# Substitutions in a minibinder against a Psychrobacter diphosphokinase

The target is 2-amino-4-hydroxy-6-hydroxymethyldihydropteridine diphosphokinase from Psychrobacter.

Target sequence: MRDVQNTRAIDTLETIAPETVKALLISEVVLALGSNYQAKKHLAYVQDKLVALGEAHYSDAYQNPDFTATPERPKPDYVNQCVYLRLYQARTLVALQREFAALETDCNRCRGALMTTDTVRLVTMDIDTLLIKASDTSAEWQLLSNRMPLKAHEHIGVTALLAAMGLSDKGDMVESK

Starting binder sequence: MEEEYMKLVEELMESKGWTEEEKELMRNAARRAFPQFEKFAKRMGLSPKERKRAMRKFLQSLFAEFDRYLEEQQ

Here is the predicted structure of the unmutated complex.
């Protein structure tokens, strides 16, 4: 077993308000991707586009329930995945959010034929920024306060993603037990 | 394994003020989330003790999500 206490480490990270972040240049982010409609297609699209912004690493994709689903009234699960992104060029949070909103719009444009499902909210793609790290070399990871508390799938996704990156960066197959 | 996890779900729900309908929604959601938690637990190599601790934290987050959903339905 490896040192897998990142769950506690995430719980100890400081939060930062988006208003406070406005002036910061960000070099690394952790995102949450989510879709409950044609998720494979839209996740693949976003993944393909994110490579233009930086070096991306992905958690496993998780299927997560809609709380209102019942056997009598089934609803689509979400497919959720966390993304670590090391940006080629540091950007402000606003600039990043503008890029991500454009990707969401691209996916939503493919929804044109979905007007008939008003009783179930279909989400082609949501891209949420969970963690940021400023480009200052002394910066620590910070949680965006408007996203707290993290959802269950976000917590396990971020935990697994950060652990895998520690293992994959320099000596991924080194066994230390 | 599912049986053990459902015992924990019931334990944690004892302190919640949810209706029986709301509790049943949570039971359904938790059952559907267990395979994904198992995938996480396997990837992390969790011991049985670590798995139980992680499942408790996972469920607490899921419950908090549900509370927020209910609050938004007011």
């Amino acid at each position: 077993m490896r040192d897998v206490q990142n769950t506690r480490a995430i719980d100890t990270l400081e939060t930062i308000a988006p208003e406070t972040v406005k002036a910061l240049l960000i070099s690394e982010v952790v995102l949450a991707l989510g879709s409950n409609y044609q998720a494979k297609k839209h996740l693949a699209y976003v993944q393909d586009k994110l490579v233009a912004l930086g070096e991306a690493h992905y958690s496993d994709a998780y299927q997560n329930p809609d709380f209102t689903a019942t056997p009598e009234r089934p609803k689509p699960d979400y497919v959720n995945q966390c993304v670590y992104l090391r940006l080629y060029q540091a950007r402000t949070l606003v600039a990043l959010q503008r890029e991500f909103a454009a990707l969401e719009t691209d996916c939503n444009r493919c929804r044109g034929a979905l007007m008939t499902t008003d009783t179930v909210r279909l989400v082609t793609m949501d891209i949420d920024t969970l963690l940021i790290k400023a480009s200052d070399t002394s910066a620590e990871w910070q949680l965006l306060s408007n996203r707290m508390p993290l959802k269950a799938h976000e917590h396990i996704g971020v935990t697994a993603l950060l652990a895998a990156m520690g293992l994959s960066d320099k000596g991924d197959m080194v066994e230390s037990k | 394994m599912e049986e053990e996890y459902m015992k924990l779900v019931e334990e944690l729900m004892e302190s919640k003020g949810w209706t029986e309908e709301e509790k049943e929604l949570m039971r359904n959601a938790a059952r559907r989330a267990f395979p994904q938690f198992e995938k996480f637990a396997k990837r992390m190599g969790l011991s049985p003790k670590e798995r139980k601790r992680a499942m408790r934290k996972f469920l607490q987050s899921l419950f908090a999500e549900f509370d927020r959903y209910l609050e938004e339905q007011q």

All structures and binding outcomes described here are computed predictions rather than measurements.

1. The first step changes the binder's E to R at position 65, and predicted affinity decreases sharply. E65, on helix 3, lies against target F67 and K151 and hydrogen-bonds to the backbone of A152. With arginine, the binder cannot be placed reliably. A carboxylate can accept a backbone hydrogen bond and suits a neighbouring lysine, so the charge reversal probably forfeits both advantages. The starting design remains the parent sequence.

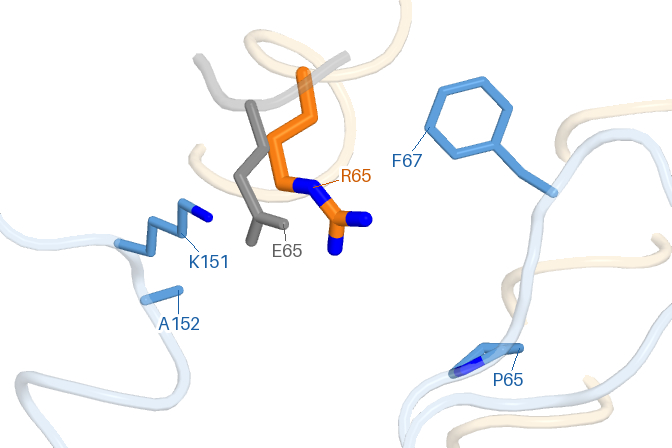
E to R at position 65, with the old side chain in gray, the new one in orange, and target P65, F67, K151 and A152 in blue. In every panel, a dashed line is a polar contact in that particular model; only those that persist from model to model count as bonds in the text.

2. Three substitutions come together: K to H at position 39, L to W at position 46 and E to Y at position 65. The modelled interaction gets much weaker, and none is kept. In the parent sequence, K39 contacts target D60 and Y62 and hydrogen-bonds to the A61 backbone, while loop residue L46 grazes target V4. The variant has no dependable binding geometry. Losing E65 is a plausible cause, although the other changes may contribute.

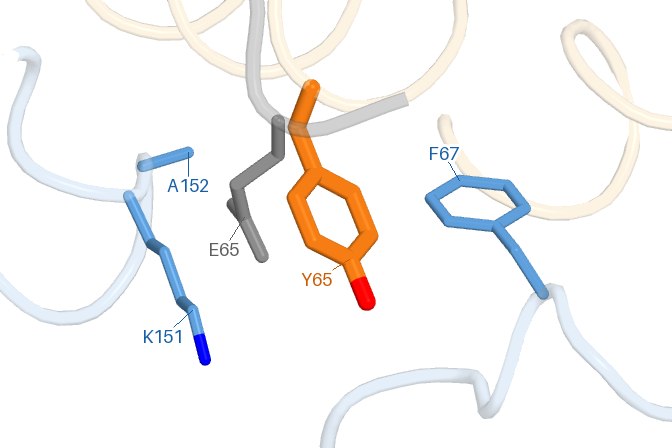
E to Y at position 65, beside target F67, K151 and A152.

3. Changing A to E at position 29 is predicted to impair binding severely. Both side chains rest against target F67 from helix 2, but the variant loses the hydrogen bond from binder K39 to target A61. A larger, charged group may fit poorly against the aromatic ring and disturb how the helix sits. Alanine stays.

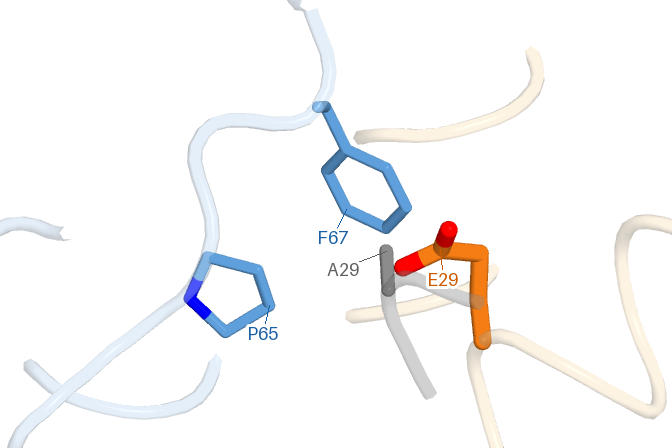
A to E at position 29, with target P65 and F67.

4. This step combines Q to L at position 36, S to N at position 61 and E to F at position 65, and is expected to reduce affinity greatly. In the parent sequence, Q36 meets target Y62 and S61 meets target A152; the variant's placement is too uncertain to assign contacts. Phenylalanine cannot make the hydrogen bond of E65, which may account for part of the loss. The set is dropped.

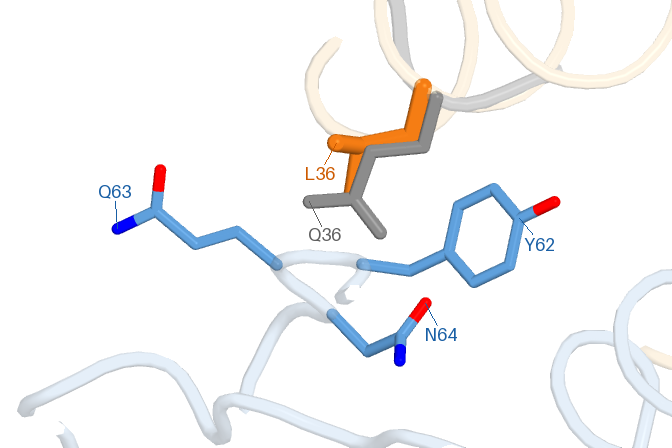
Q to L at position 36, with the variant laid onto the earlier design's pose near target Y62, Q63 and N64.

5. With A to E at position 54, predicted affinity increases. A54, on helix 3, has no consistent target contact, and E54 only brushes target H155. Binder R43 meanwhile loses its close packing against target D60. These small differences do not explain the gain. E54 is carried forward into the new parent sequence.

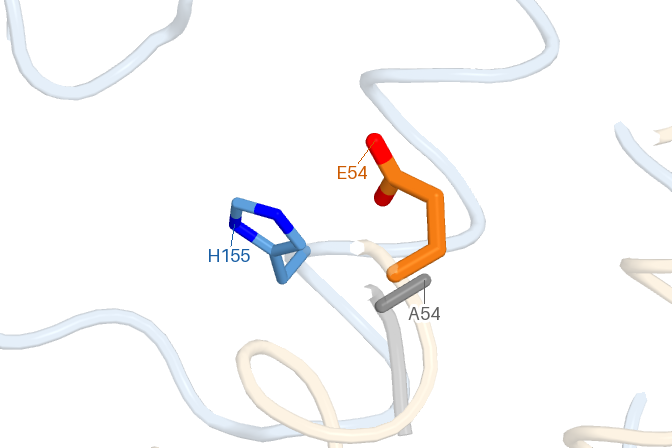
A to E at position 54, near target H155.

6. Substituting M to F at position 26 leaves predicted affinity about the same. Neither side chain makes a persistent contact with the target from this part of helix 2, so the ring presumably has nothing to engage. The parent sequence keeps methionine.

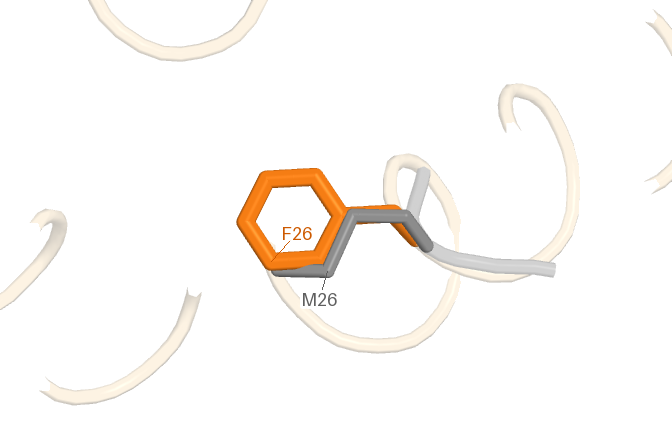
M to F at position 26, with no target residue close enough to be drawn.

7. Together, Q to M at position 36, L to M at position 46 and E to D at position 54 are predicted to improve binding. In the current parent sequence, Q36 lies along target Y62, Q63 and N64 and hydrogen-bonds to N64. M36 gives up that bond but covers the same residues with a flexible, nonpolar chain. M46 lightly touches target R8, where L46 had no lasting contact. D54 exchanges the glancing contact with H155 for a salt bridge to R8, and binder R53 gains a hydrogen bond to the backbone of target N6. A better hold on the target's N-terminal segment is a reasonable explanation, though no single substitution can take the credit. All three enter the parent sequence.

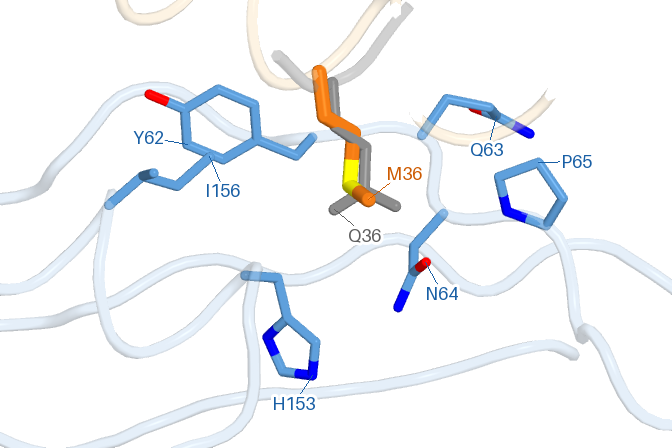
Q to M at position 36, among target Y62, Q63, N64, P65, H153 and I156.

8. The substitution E to W at position 65 makes the modelled interaction far weaker and is discarded. No reliable bound arrangement emerges. An indole might seem a natural partner for target F67, but it is bulky and cannot replace the carboxylate beside K151 and the A152 backbone. The site appears to depend on those polar interactions.

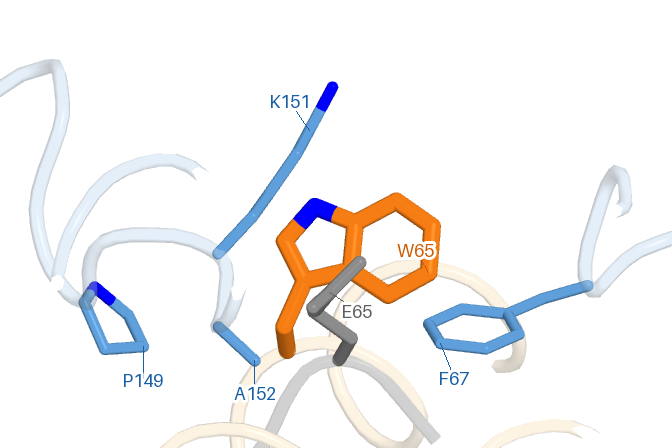
E to W at position 65, with target F67, P149, K151 and A152.

9. Next come M to F at position 36, F to I at position 40 and E to D at position 65. Predicted affinity decreases steeply, so the parent sequence stands. F36 keeps target Y62 but trades Q63 and N64 for H153 and I156. F40 spans target Y62, I156, T159 and A160, whereas the smaller I40 reaches only Y62 and I156. D65 retains F67 but loses K151 and the A152 hydrogen bond, suggesting that reach matters as well as charge. Binder M44 gains target T159, while K39 lets go of D60 and A61. Any of these losses could contribute.

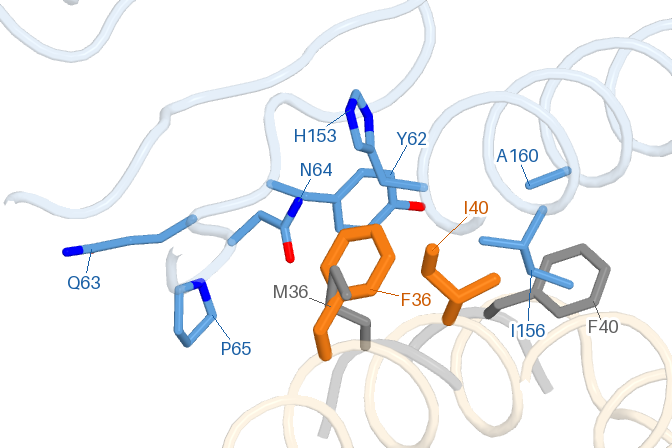
M to F at position 36 and F to I at position 40, with target residues including Y62, N64, H153, I156 and A160.

10. Combining K to R at position 49, S to D at position 61 and E to K at position 65 is expected to reduce affinity markedly. R49 loses the faint contact K49 makes with target N6. D61 now hydrogen-bonds to the backbone of target A152, while K65 keeps only F67. Helix 2 contacts change too, with F40 leaving target Y62 and K39 losing its bond to A61. An acid at position 61 apparently cannot stand in for E65 in this combination, and nothing is retained.

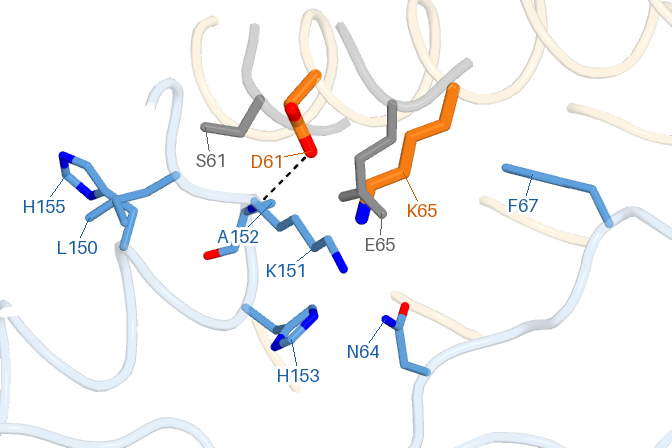
E to K at position 65 and S to D at position 61, with target residues including F67, K151, A152 and H155.

11. On changing K to E at position 39, the modelled interaction gets weaker. E39 still meets target Y62 but loses the D60 contact and the A61 hydrogen bond. New bonds from binder R32 to the backbone of target F67 and A69 do not make up the difference. Repulsion between the glutamate and D60 is a likely cause, and lysine is kept.

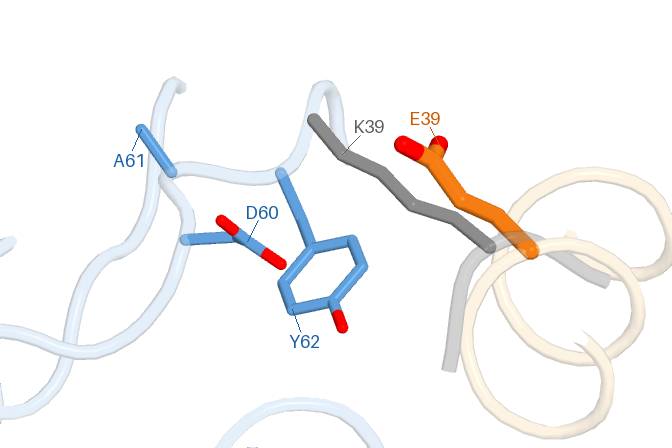
K to E at position 39, beside target D60, A61 and Y62.

12. The set of R to Q at position 43, S to P at position 61 and A to L at position 64 is predicted to impair binding. Q43 replaces the salt bridge to target D60 with a hydrogen bond to Y62. P61 adds target K151 to its A152 contact, and L64 sits more fully against target P149 than alanine does. However, binder F40 loses Y62 and binder L62 loses A152. The missing salt bridge, or a proline straining helix 3, could be responsible. The parent sequence is unchanged.

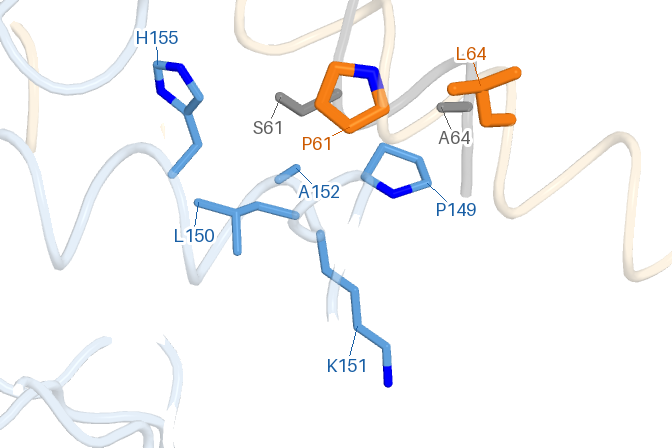
S to P at position 61 and A to L at position 64, with target P149, L150, K151, A152 and H155.

13. Predicted affinity holds roughly steady with S to F at position 61. Serine contacts target A152 alone, and the ring extends to L150 and H155, while binder K57 loses its contact with target D11. The gain and loss may cancel, or the added surface may simply be worth little. Serine stays.

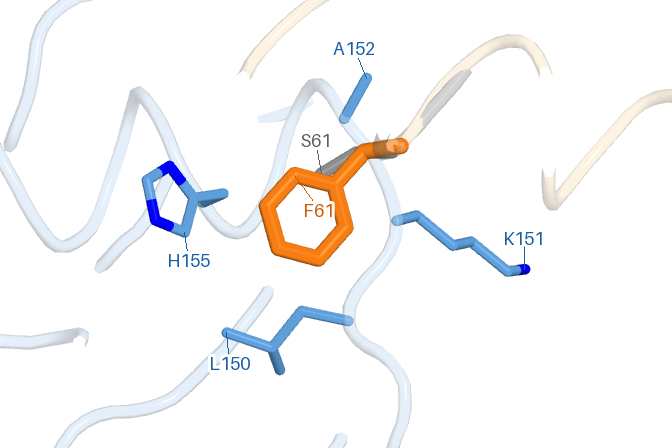
S to F at position 61, near target L150, K151, A152 and H155.

14. Exchanging K to M at position 49 has no appreciable effect on predicted binding. The lysine only skims target N6, and methionine has no regular partner, so this charge seems to contribute little. The substitution is not adopted.

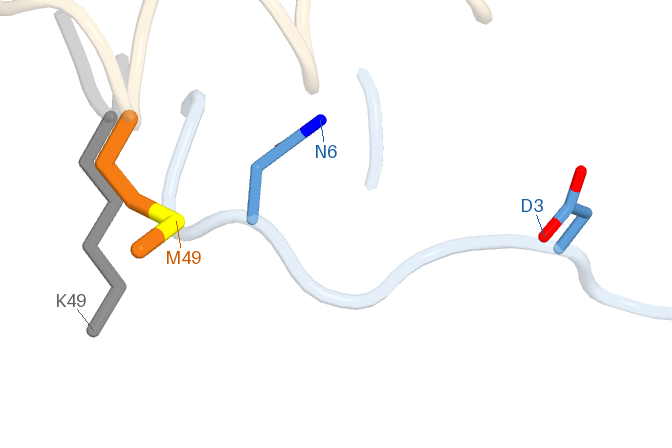
K to M at position 49, with target D3 and N6.

15. This step makes M to I at position 46, K to R at position 49 and S to K at position 61, and the modelled interaction is about as strong as before. I46 and R49 lose marginal contacts with target R8 and N6, respectively, and binder R53 loses its hydrogen bond to N6. K61 stretches beyond target A152 to K151 and H155. These exchanges appear minor or offsetting, and the parent sequence is retained.

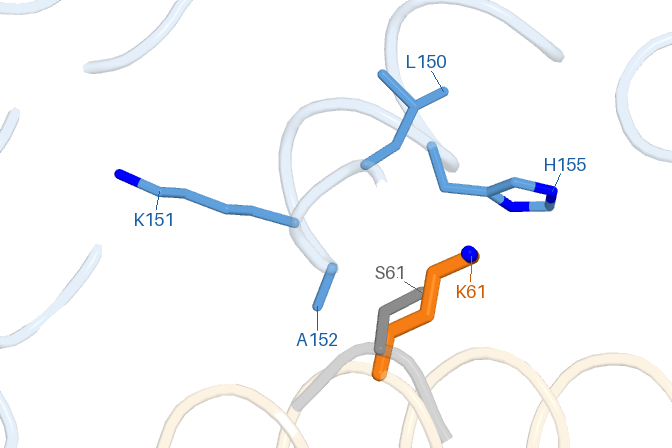
S to K at position 61, alongside target L150, K151, A152 and H155.

16. Introducing M to L at position 26, K to S at position 39 and S to N at position 61 is expected to leave affinity much the same. L26 stays off the interface, N61 contacts target A152 as serine does, and binder K57 loses target D11. S39 scarcely reaches target D60 and Y62 and lacks the A61 hydrogen bond. That bond therefore looks dispensable here, which supports charge repulsion as the explanation for step 11. None of the three is carried forward.

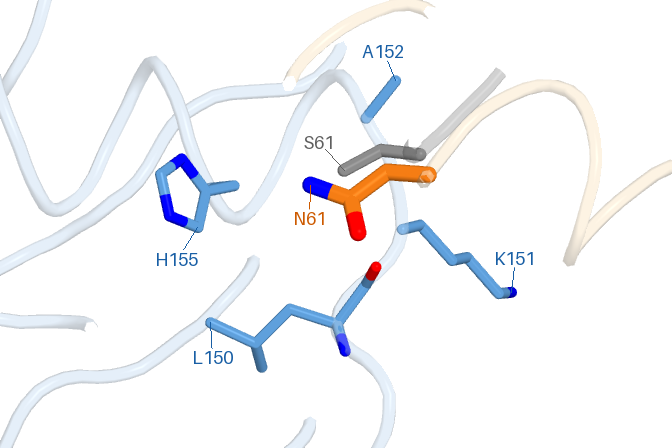
S to N at position 61, with target L150, K151, A152 and H155.

17. With R to M at position 32, F to L at position 40 and F to W at position 58, predicted affinity decreases greatly. In the parent sequence, R32 leans on target P65, F58 covers target A152 and I156, and F40 also meets I156. The variant has no trustworthy placement. Shrinking one phenylalanine and enlarging the other may spoil the fit around I156, though the loss of R32 cannot be excluded as a cause. The set is rejected.

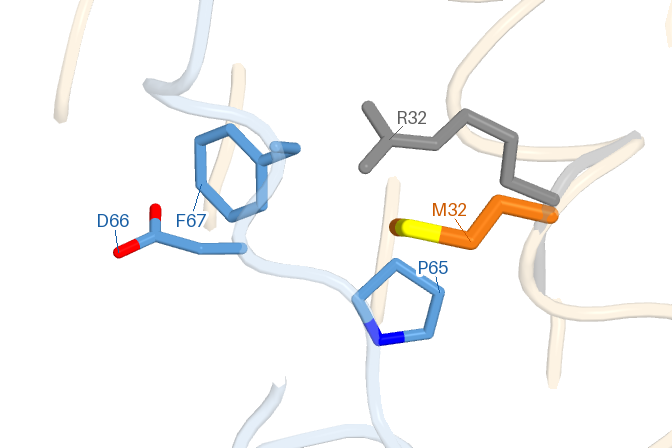
R to M at position 32, with the variant laid onto the earlier design's pose beside target P65, D66 and F67.

The best design overall comes from step 7 and is predicted to bind far better than the start, with a confidently modelled interface. Its net substitutions are Q to M at position 36, L to M at position 46 and A to D at position 54.

Final binder sequence: MEEEYMKLVEELMESKGWTEEEKELMRNAARRAFPMFEKFAKRMGMSPKERKRDMRKFLQSLFAEFDRYLEEQQ

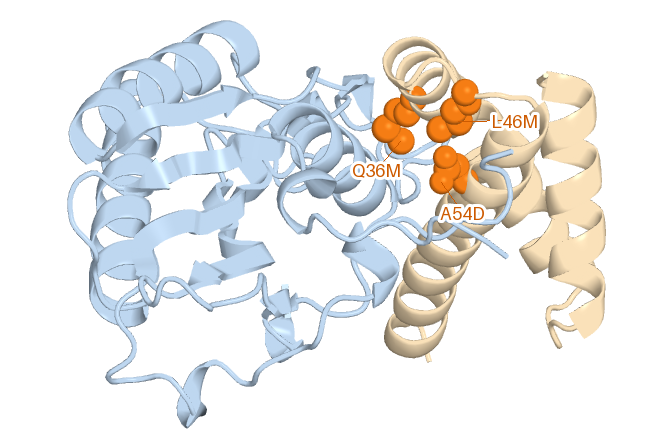
The whole final complex, with the target in pale blue, the binder in pale orange and side chains that differ from the start as orange spheres.

The predictions most clearly favor glutamate at binder position 65, where it meets target F67, K151 and the A152 backbone. Every variant replacing it fares far worse, although only arginine and tryptophan are tested alone. Alanine is strongly preferred to glutamate at position 29, also against F67. Binder F40 and F58 form a hydrophobic patch around target I156 and seem best preserved, on the evidence of combined substitutions.

Around that core, the predictions favor an acid at position 54, with aspartate reaching target R8 in a design that also has M46 and places M36 along target Y62 to N64. Near target D60, binder K39 and R43 suit the negative charge, and serine at 39 is tolerated in combination. The changes tried at positions 26 and 49, and extra bulk at 61, bring no predicted gain. The things to avoid are replacing E65, putting glutamate at 29 or 39 and, less certainly, resizing F40 or F58 or introducing proline into helix 3.